# Side-chain changes in a minibinder against a Spirurina cullin domain-containing protein

The target was a cullin domain-containing protein from Spirurina.

Target sequence: MGMCAGEETSLAANDVDCLSKLRVYRDYFEKRFIADTESYFANEAAEFIAANPVTEYMKKVEIRLKEEKERCDLHLHESTQDLLAKTLEEVLITKQLDLFQNEFGNLLESNKDSDLERMYTLCSRIENGLDELRVALEKQIARQGEAALDKIADVAVNVSIN

Starting binder sequence: FLDKLKALFEKAKESDDSEEIYEELRELYEEMKEEGADDEDIELMREAVDFVEENDLSPKEIAPILFMLYMSFEYRQRQR

Predicted complex (target, then binder):
């Protein structure tokens, strides 16, 4: 039977077959799916941002992230699920961080608690996504002083109420 | 086409019959060619048929591939 030689030869052949299946899955099917996902959501985001307030865009991002996770979690390999989630976060949040940061001051002045919580949640998905929001908050508190604190008490009062 | 592809995905999740899944996938590929789909979409379906049959994939191994194909084609349709 040639057990020693046969085992080594058999292992090499099996390794090639496994690598071939994984490579085709990733290169032809997963890569195509991720690219099509990226293209679709980048276009939808651009169109929506052009026609709607940032607060409505944030609500739409929450909905889309939830919907795509629910559609896909039970049907795809975990690594593909992770890649999909990262793709959506990049397209819908990371690429729009300047937009969120520019709107943050308006939300603070308006006591828009739910919009502030939503922005915090979305940006926290991104590494360092909250850094510029913290800087902007510190600047606003310093500028407005005690008399203006009634208008920005949302940050402090919201924490105490929640 | 998309309805049939989704139905095949659902069948693959529950089926033990690989040959039935292979036959239906081939039929969808031929339907796509007869309807004059984009060459890129036809090539992707051909690659799927070839991969599934050459590697003797079980229905459970085929199902995630069908789902990704369905999602890609659905996204492309939404953009049209």
């Amino acid at each position: 039977m040639g057990m020693c030689a046969g085992e080594e030869t058999s292992l090499a052949a099996n390794d090639v077959d496994c690598l071939s299946k994984l490579r085709v899955y990733r290169d032809y099917f997963e890569k195509r799916f991720i690219a099509d996902t990226e293209s679709y959501f980048a276009n939808e985001a651009a169109e929506f941002i052009a026609a709607n307030p940032v607060t409505e865009y944030m609500k739409k991002v929450e909905i889309r992230l939830k919907e795509e996770k629910e559609r896909c979690d039970l049907h795809l390999h975990e690594s593909t699920q992770d890649l999909l989630a990262k793709t959506l976060e990049e397209v819908l949040i990371t690429k729009q961080l300047d937009l969120f940061q520019n709107e943050f001051g308006n939300l603070l002045e308006s006591n828009k608690d739910s919009d502030l919580e939503r922005m915090y949640t979305l940006c926290s998905r991104i590494e360092n996504g909250l850094d510029e929001l913290r800087v902007a908050l510190e600047k606003q508190i310093a500028r407005q002083g005690e008399a203006a604190l009634d208008k920005i008490a949302d940050v402090a009062v919201n924490v105490s109420i929640n | 086409f998309l309805d049939k592809l989704k139905a095949l995905f659902e069948k693959a999740k529950e089926s033990d019959d690989s040959e039935e899944i292979y036959e239906e996938l081939r039929e969808l590929y031929e339907e796509m060619k007869e309807e004059g789909a984009d060459d890129e979409d036809i090539e992707l379906m051909r690659e799927a048929v070839d991969f599934v049959e050459e590697n003797d994939l079980s229905p459970k191994e085929i199902a995630p591939i069908l789902f990704m194909l369905y999602m890609s084609f659905e996204y492309r349709q939404r953009q049209r």

Nothing was measured in a laboratory: all structures were computed, and each effect was judged from the predicted interface.

## Helices 3 and 4 along the target surface

Relative to the starting design, L44->I + S72->T weakened the predicted association with the target. In binder helix 3, I44 still touched target R32 but no longer reached F29. In helix 4, T72 lay against target D36 without the hydrogen bond that serine had made, and binder R76 lost its salt bridge to D36. New salt bridges elsewhere apparently did not compensate, and the pair was dropped.

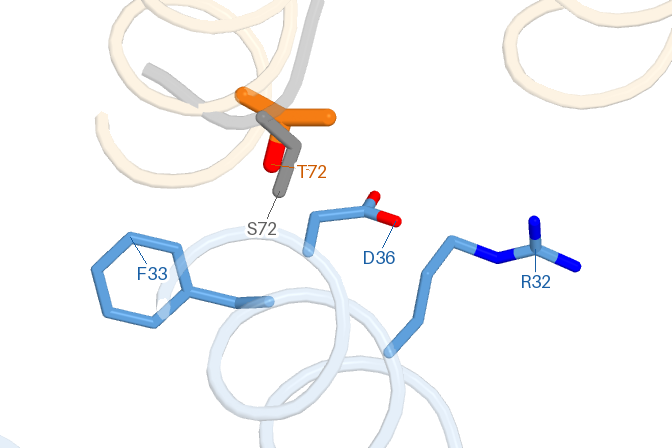
S72->T beside target R32, F33 and D36, with the old side chain in gray, the new one in orange and target residues in blue. Throughout, dashed lines are the polar contacts of just the one model drawn; the text goes by what most predictions agree on, which may be fewer bonds.

For E74->D + Y75->F, predicted binding was steady. The shorter D74 lost the salt bridge to target R71. F75 stayed against target T37, Y40 and F41, but gave up the D36 contact and, lacking a hydroxyl, the hydrogen bond to E68. These polar links therefore seemed dispensable, although neither change was kept.

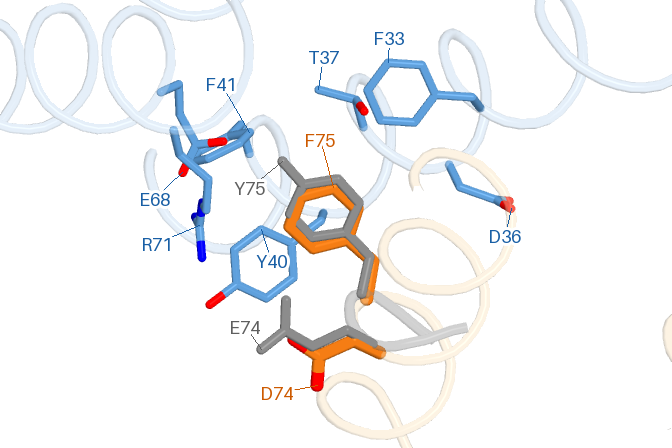
Y75->F and E74->D with target D36, T37, Y40, F41, E68 and R71.

The outcome of F51->W + M71->Q was no real change in predicted binding. The larger W51 covered the same target residues as phenylalanine: K21, V24 and F29. Q71 remained beside target F33 and hydrogen-bonded to R71, as binder Y75 now did, while binder E74 lost its salt bridge there. The polar exchanges may have balanced out, and the starting design was retained.

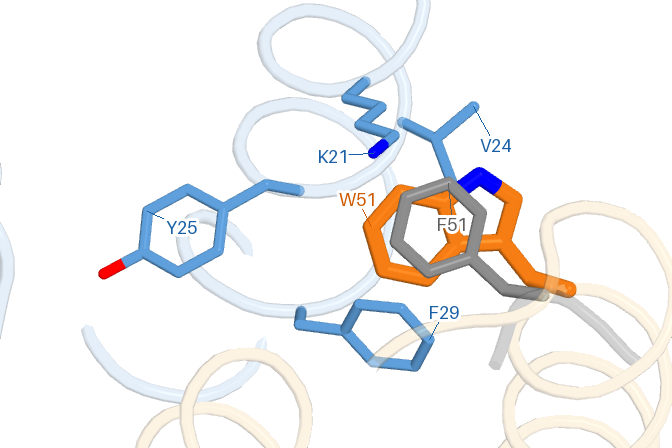
F51->W with target K21, V24, Y25 and F29.

Variant F9->L + M68->S showed a large loss in predicted affinity and was discarded. Binder M68, in helix 4, had nestled among target Y25, F29, E30, F33 and L76, whereas the small, polar serine only grazed F29 and F33. In helix 1, L9 lost the contact that phenylalanine had made with target H75. Emptying the largely hydrophobic site around position 68 was the likelier cause, though the effects were not separated.

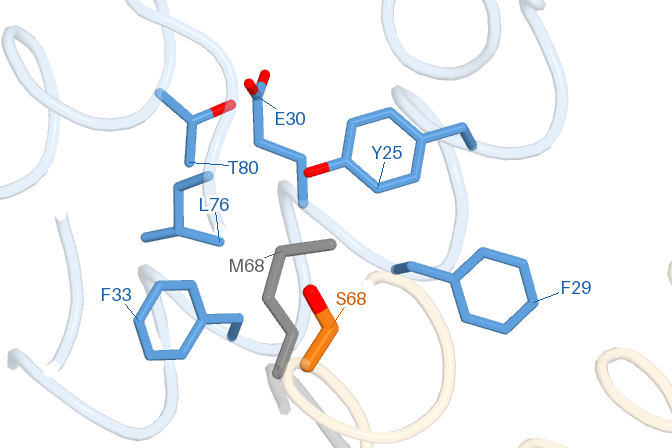
M68->S with target Y25, F29, E30, F33 and L76.

## The end of helix 4 and target Y40

Introducing N55->E + R78->N left predicted binding intact. E55 rested against target K21 as asparagine had, without forming a salt bridge. N78 still touched target Y40, but shed both arginine's hydrogen bond to it and an unfavorable approach to the positively charged target R71. Neither change was adopted.

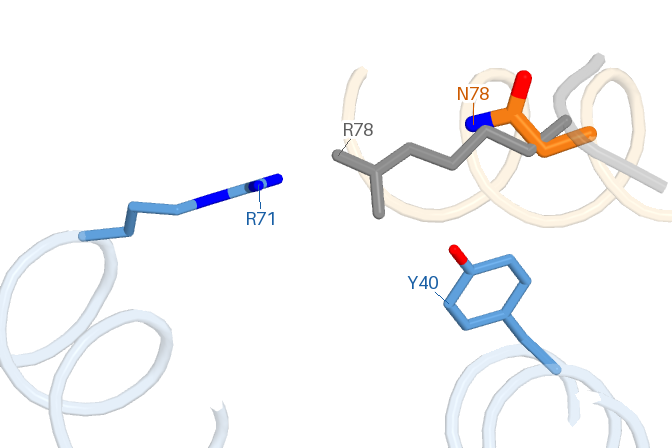
R78->N near target Y40 and R71.

Relative to the starting design, R78->A strengthened the predicted association, and this mutant became the best design so far. Alanine kept the contact with target Y40, lost the hydrogen bond and removed the like charge near R71. Relief of repulsion may have helped, but asparagine had offered the same relief with no gain in its paired mutant. Alanine's small size and strong preference for helices may also have mattered.

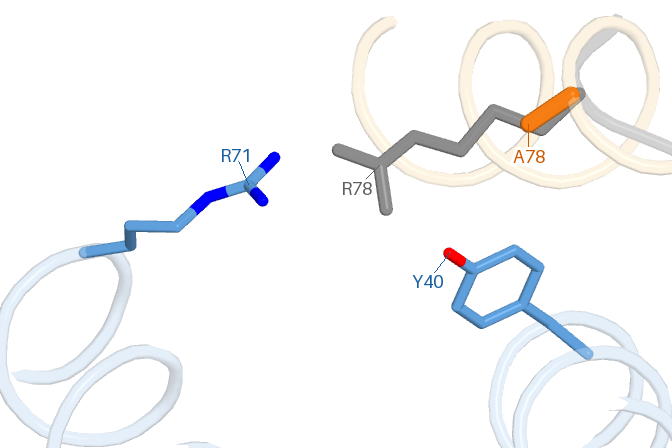
R78->A near target Y40 and R71.

## Around the target's aromatic residues

For D41->A + I65->Y, predicted binding was much lower than for the best design so far, and the pair was rejected. A41, in helix 3, could not maintain the salt bridge to target R32, and binder E40 lost its own, although E47 gained one. Y65, in helix 4, met target Y25 and F29 just as isoleucine had. Weaker charge pairing or crowding by the larger ring could have been responsible.

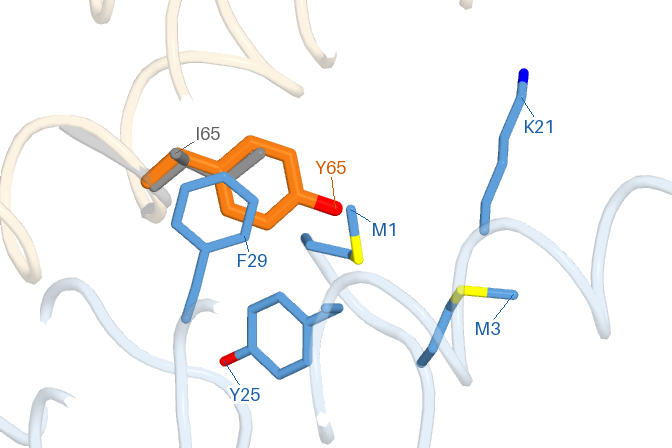
I65->Y with target M3, K21, Y25 and F29.

The outcome of K13->F + P64->G was a loss of predicted binding, so neither was kept. F13, in helix 1, made firmer contact with target H75 than lysine had. Binder P64 had brushed target Y25, H75, L76 and H77, while glycine brushed only H75 and L76, and binder L69 drew away from target F29. Replacing rigid proline with flexible glycine may have loosened helix 4.

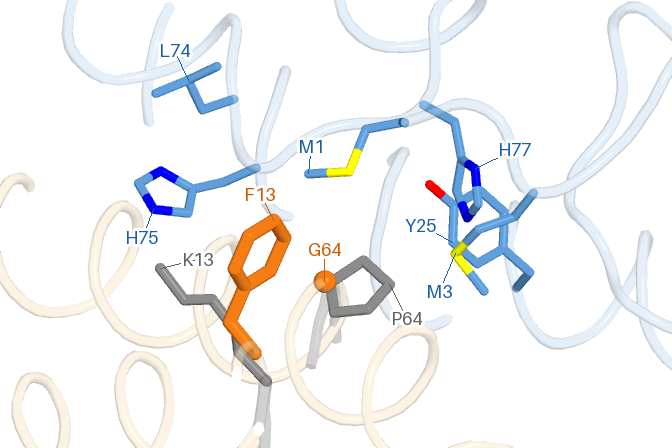
P64->G and K13->F with target Y25, L74, H75 and H77.

Variant Y75->H showed a loss in predicted affinity and was set aside. Histidine hydrogen-bonded to target T37 and still touched Y40, but lost the contacts with D36 and F41 and the hydrogen bond to E68. Phenylalanine had also lacked the D36 and E68 interactions without an evident penalty. The site thus appeared to favor a larger, more hydrophobic ring that reached target F41.

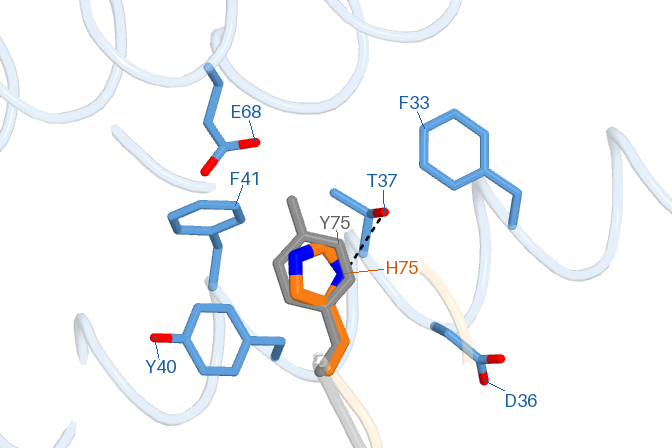
Y75->H with target D36, T37, Y40, F41 and E68.

Introducing D41->Q + M68->L lowered predicted binding, and the mutant was not kept. Neutral Q41 made no lasting contact in place of the salt bridge to target R32. L68 preserved the hydrophobic contacts with target Y25, F29, F33 and L76 but missed E30. Either the lost charge or leucine's shorter, branched shape could have accounted for the decline.

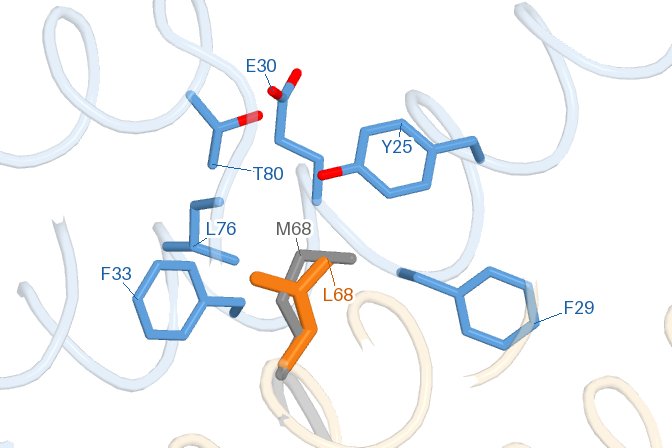
M68->L with target Y25, F29, E30, F33 and L76.

## Positions facing target D36, R32 and Y28

Relative to the best design so far, S72->N greatly weakened the predicted association and was rejected. Asparagine pressed against target F33 and D36 but lost serine's hydrogen bond to D36, and binder M68 slipped away from target E30. Threonine had lost the same bond, suggesting a tight site where serine had the size and geometry to make it.

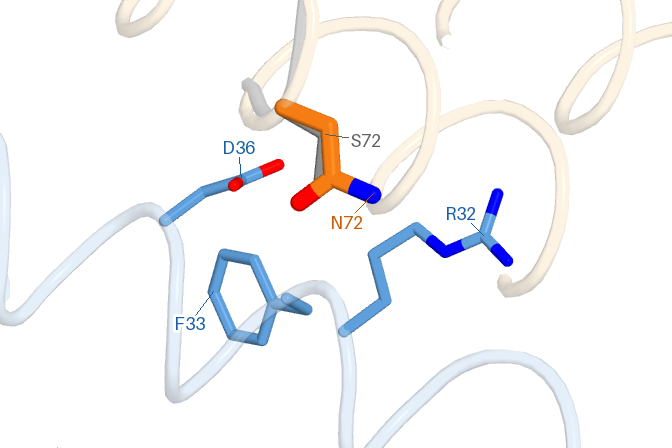
S72->N beside target R32, F33 and D36.

For E61->Y + R76->W, predicted binding was lower, and both changes were dropped. Binder E61 had no lasting contact, and tyrosine only skimmed target D15. W76 lost touch with the target altogether, removing a like charge near R32 but also the salt bridge to D36. That bridge may have been worth more than the repulsion cost.

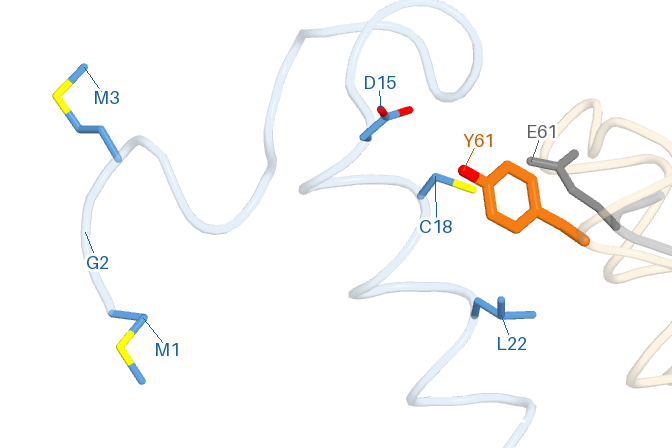
E61->Y with target M3, D15, C18 and L22.

The outcome of L44->I + E47->Y was a gain in predicted binding, and both changes were carried forward. This time I44 kept both of leucine's partners, target F29 and R32. Glutamate at 47 had touched only target Y28, whereas tyrosine spread across V24, Y28 and F29. That broader hydrophobic coverage probably contributed, although Y47 was not tested alone. Binder E40 lost its salt bridge to target R32, so this link, also absent from several weaker mutants, seemed inessential.

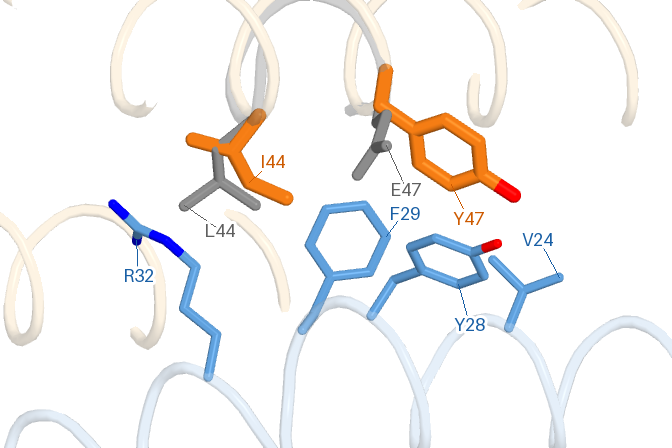
L44->I and E47->Y with target V24, Y28, F29 and R32.

## Helix 4 beside target H75 and L76

Variant D38->E + F67->L showed a gain in predicted affinity and became the best design so far. Binder position 38, in a loop, made no lasting target contact with either side chain. L67 kept target H75 and L76 but relinquished C72, which binder M71 now touched, and binder P64 settled against target L76. The smaller leucine may have let helix 4 seat more closely, though an indirect effect of E38 could not be excluded.

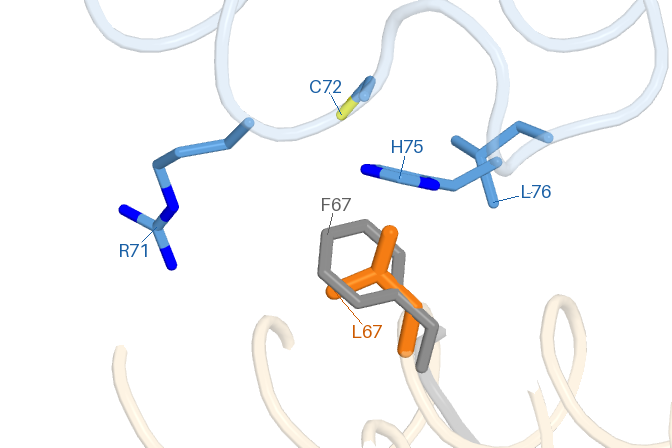
F67->L with target R71, C72, H75 and L76.

Introducing M68->F + E74->A sharply lowered predicted binding, and the pair was discarded. F68 retained all of methionine's partners and added target T80, while A74 lost the salt bridge to target R71. Elsewhere, binder D41, I44 and P64 lost their links to target R32, F29 and L76, respectively. Since the bridge from position 74 had been lost before without penalty, the rigid ring wedging the surfaces apart was the more plausible explanation.

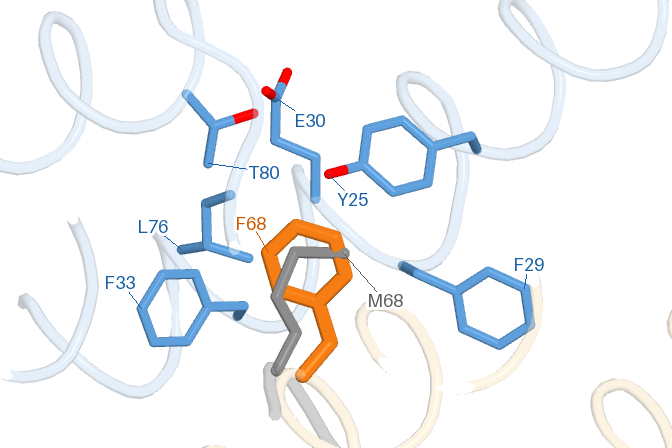
M68->F with target Y25, F29, E30, F33, L76 and T80.

Relative to the best design so far, L67->Y + A78->L weakened the predicted association and was not adopted. Y67 kept target H75 and L76 and reached R71, hydrogen-bonding to its backbone. L78 touched target Y40 as alanine had, and binder K13 lost contact with target H75. The contacts did not clearly explain the loss, though both changes added bulk where smaller residues had accompanied gains.

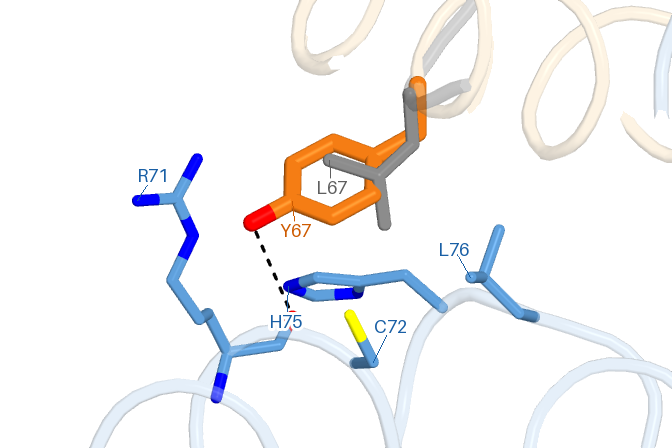
L67->Y with target R71, C72, H75 and L76.

For L67->E + A78->E, predicted binding was much lower, and the mutant was rejected. The glutamates kept the existing contacts and added hydrogen bonds, E67 to target H75 and E78 to target Y40. However, binder F9 left target H75, and binder L69 left target F29. The cost of drawing charged groups out of water against largely nonpolar surfaces may have outweighed the new bonds.

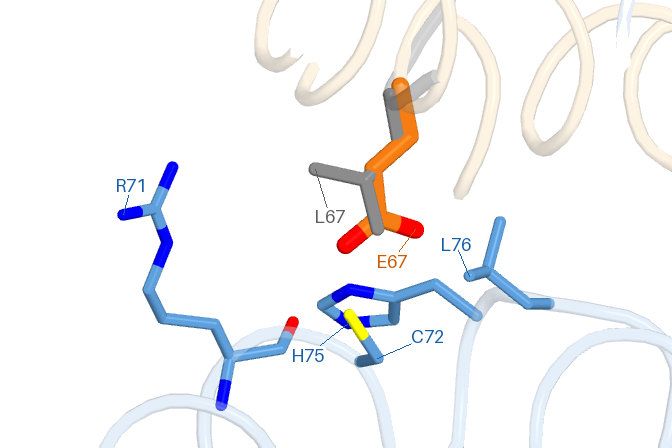
L67->E with target R71, C72, H75 and L76.

## The resulting interface

The best design overall carried D38->E + L44->I + E47->Y + F67->L + R78->A. Its interface was modelled with confidence, and its predicted binding was far better than that of the starting design.

Final binder sequence: FLDKLKALFEKAKESDDSEEIYEELRELYEEMKEEGAEDEDIEIMRYAVDFVEENDLSPKEIAPILLMLYMSFEYRQAQR

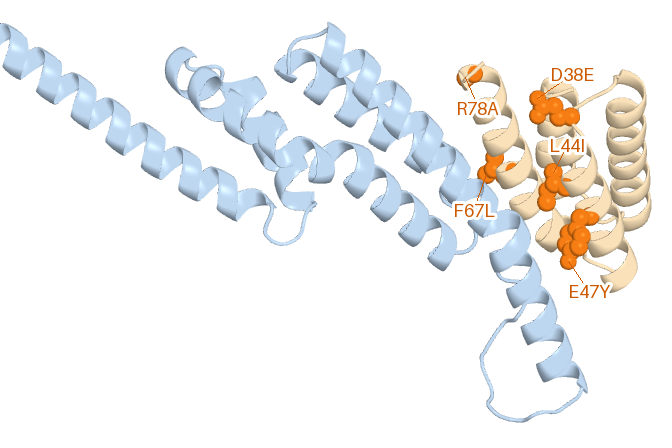
The whole final complex, with the target in pale blue, the binder in pale orange and the side chains that differ from the start as orange spheres.

The predictions favored close hydrophobic coverage of target V24, Y25, Y28, F29 and F33. Binder I44, Y47, F51 and I65 supplied it, around a flexible M68 that was not successfully replaced by a smaller, branched or aromatic residue, although each was tried only in a pair. Leucine at binder position 67 suited target H75 and L76. Near target Y40, the models preferred tyrosine or phenylalanine at binder position 75 and a small alanine at 78.

Among polar contacts, the clearest predicted need was serine at binder position 72, hydrogen-bonded to target D36. Paired changes also supported keeping the salt bridges from binder R76 to target D36 and from binder D41 to target R32, while that from binder E74 to target R71 appeared optional. The predictions argued against asparagine at binder position 72 and histidine at 75 and, less directly, against glycine at 64, tyrosine at 65, and added bulk or negative charge at 67 and 78.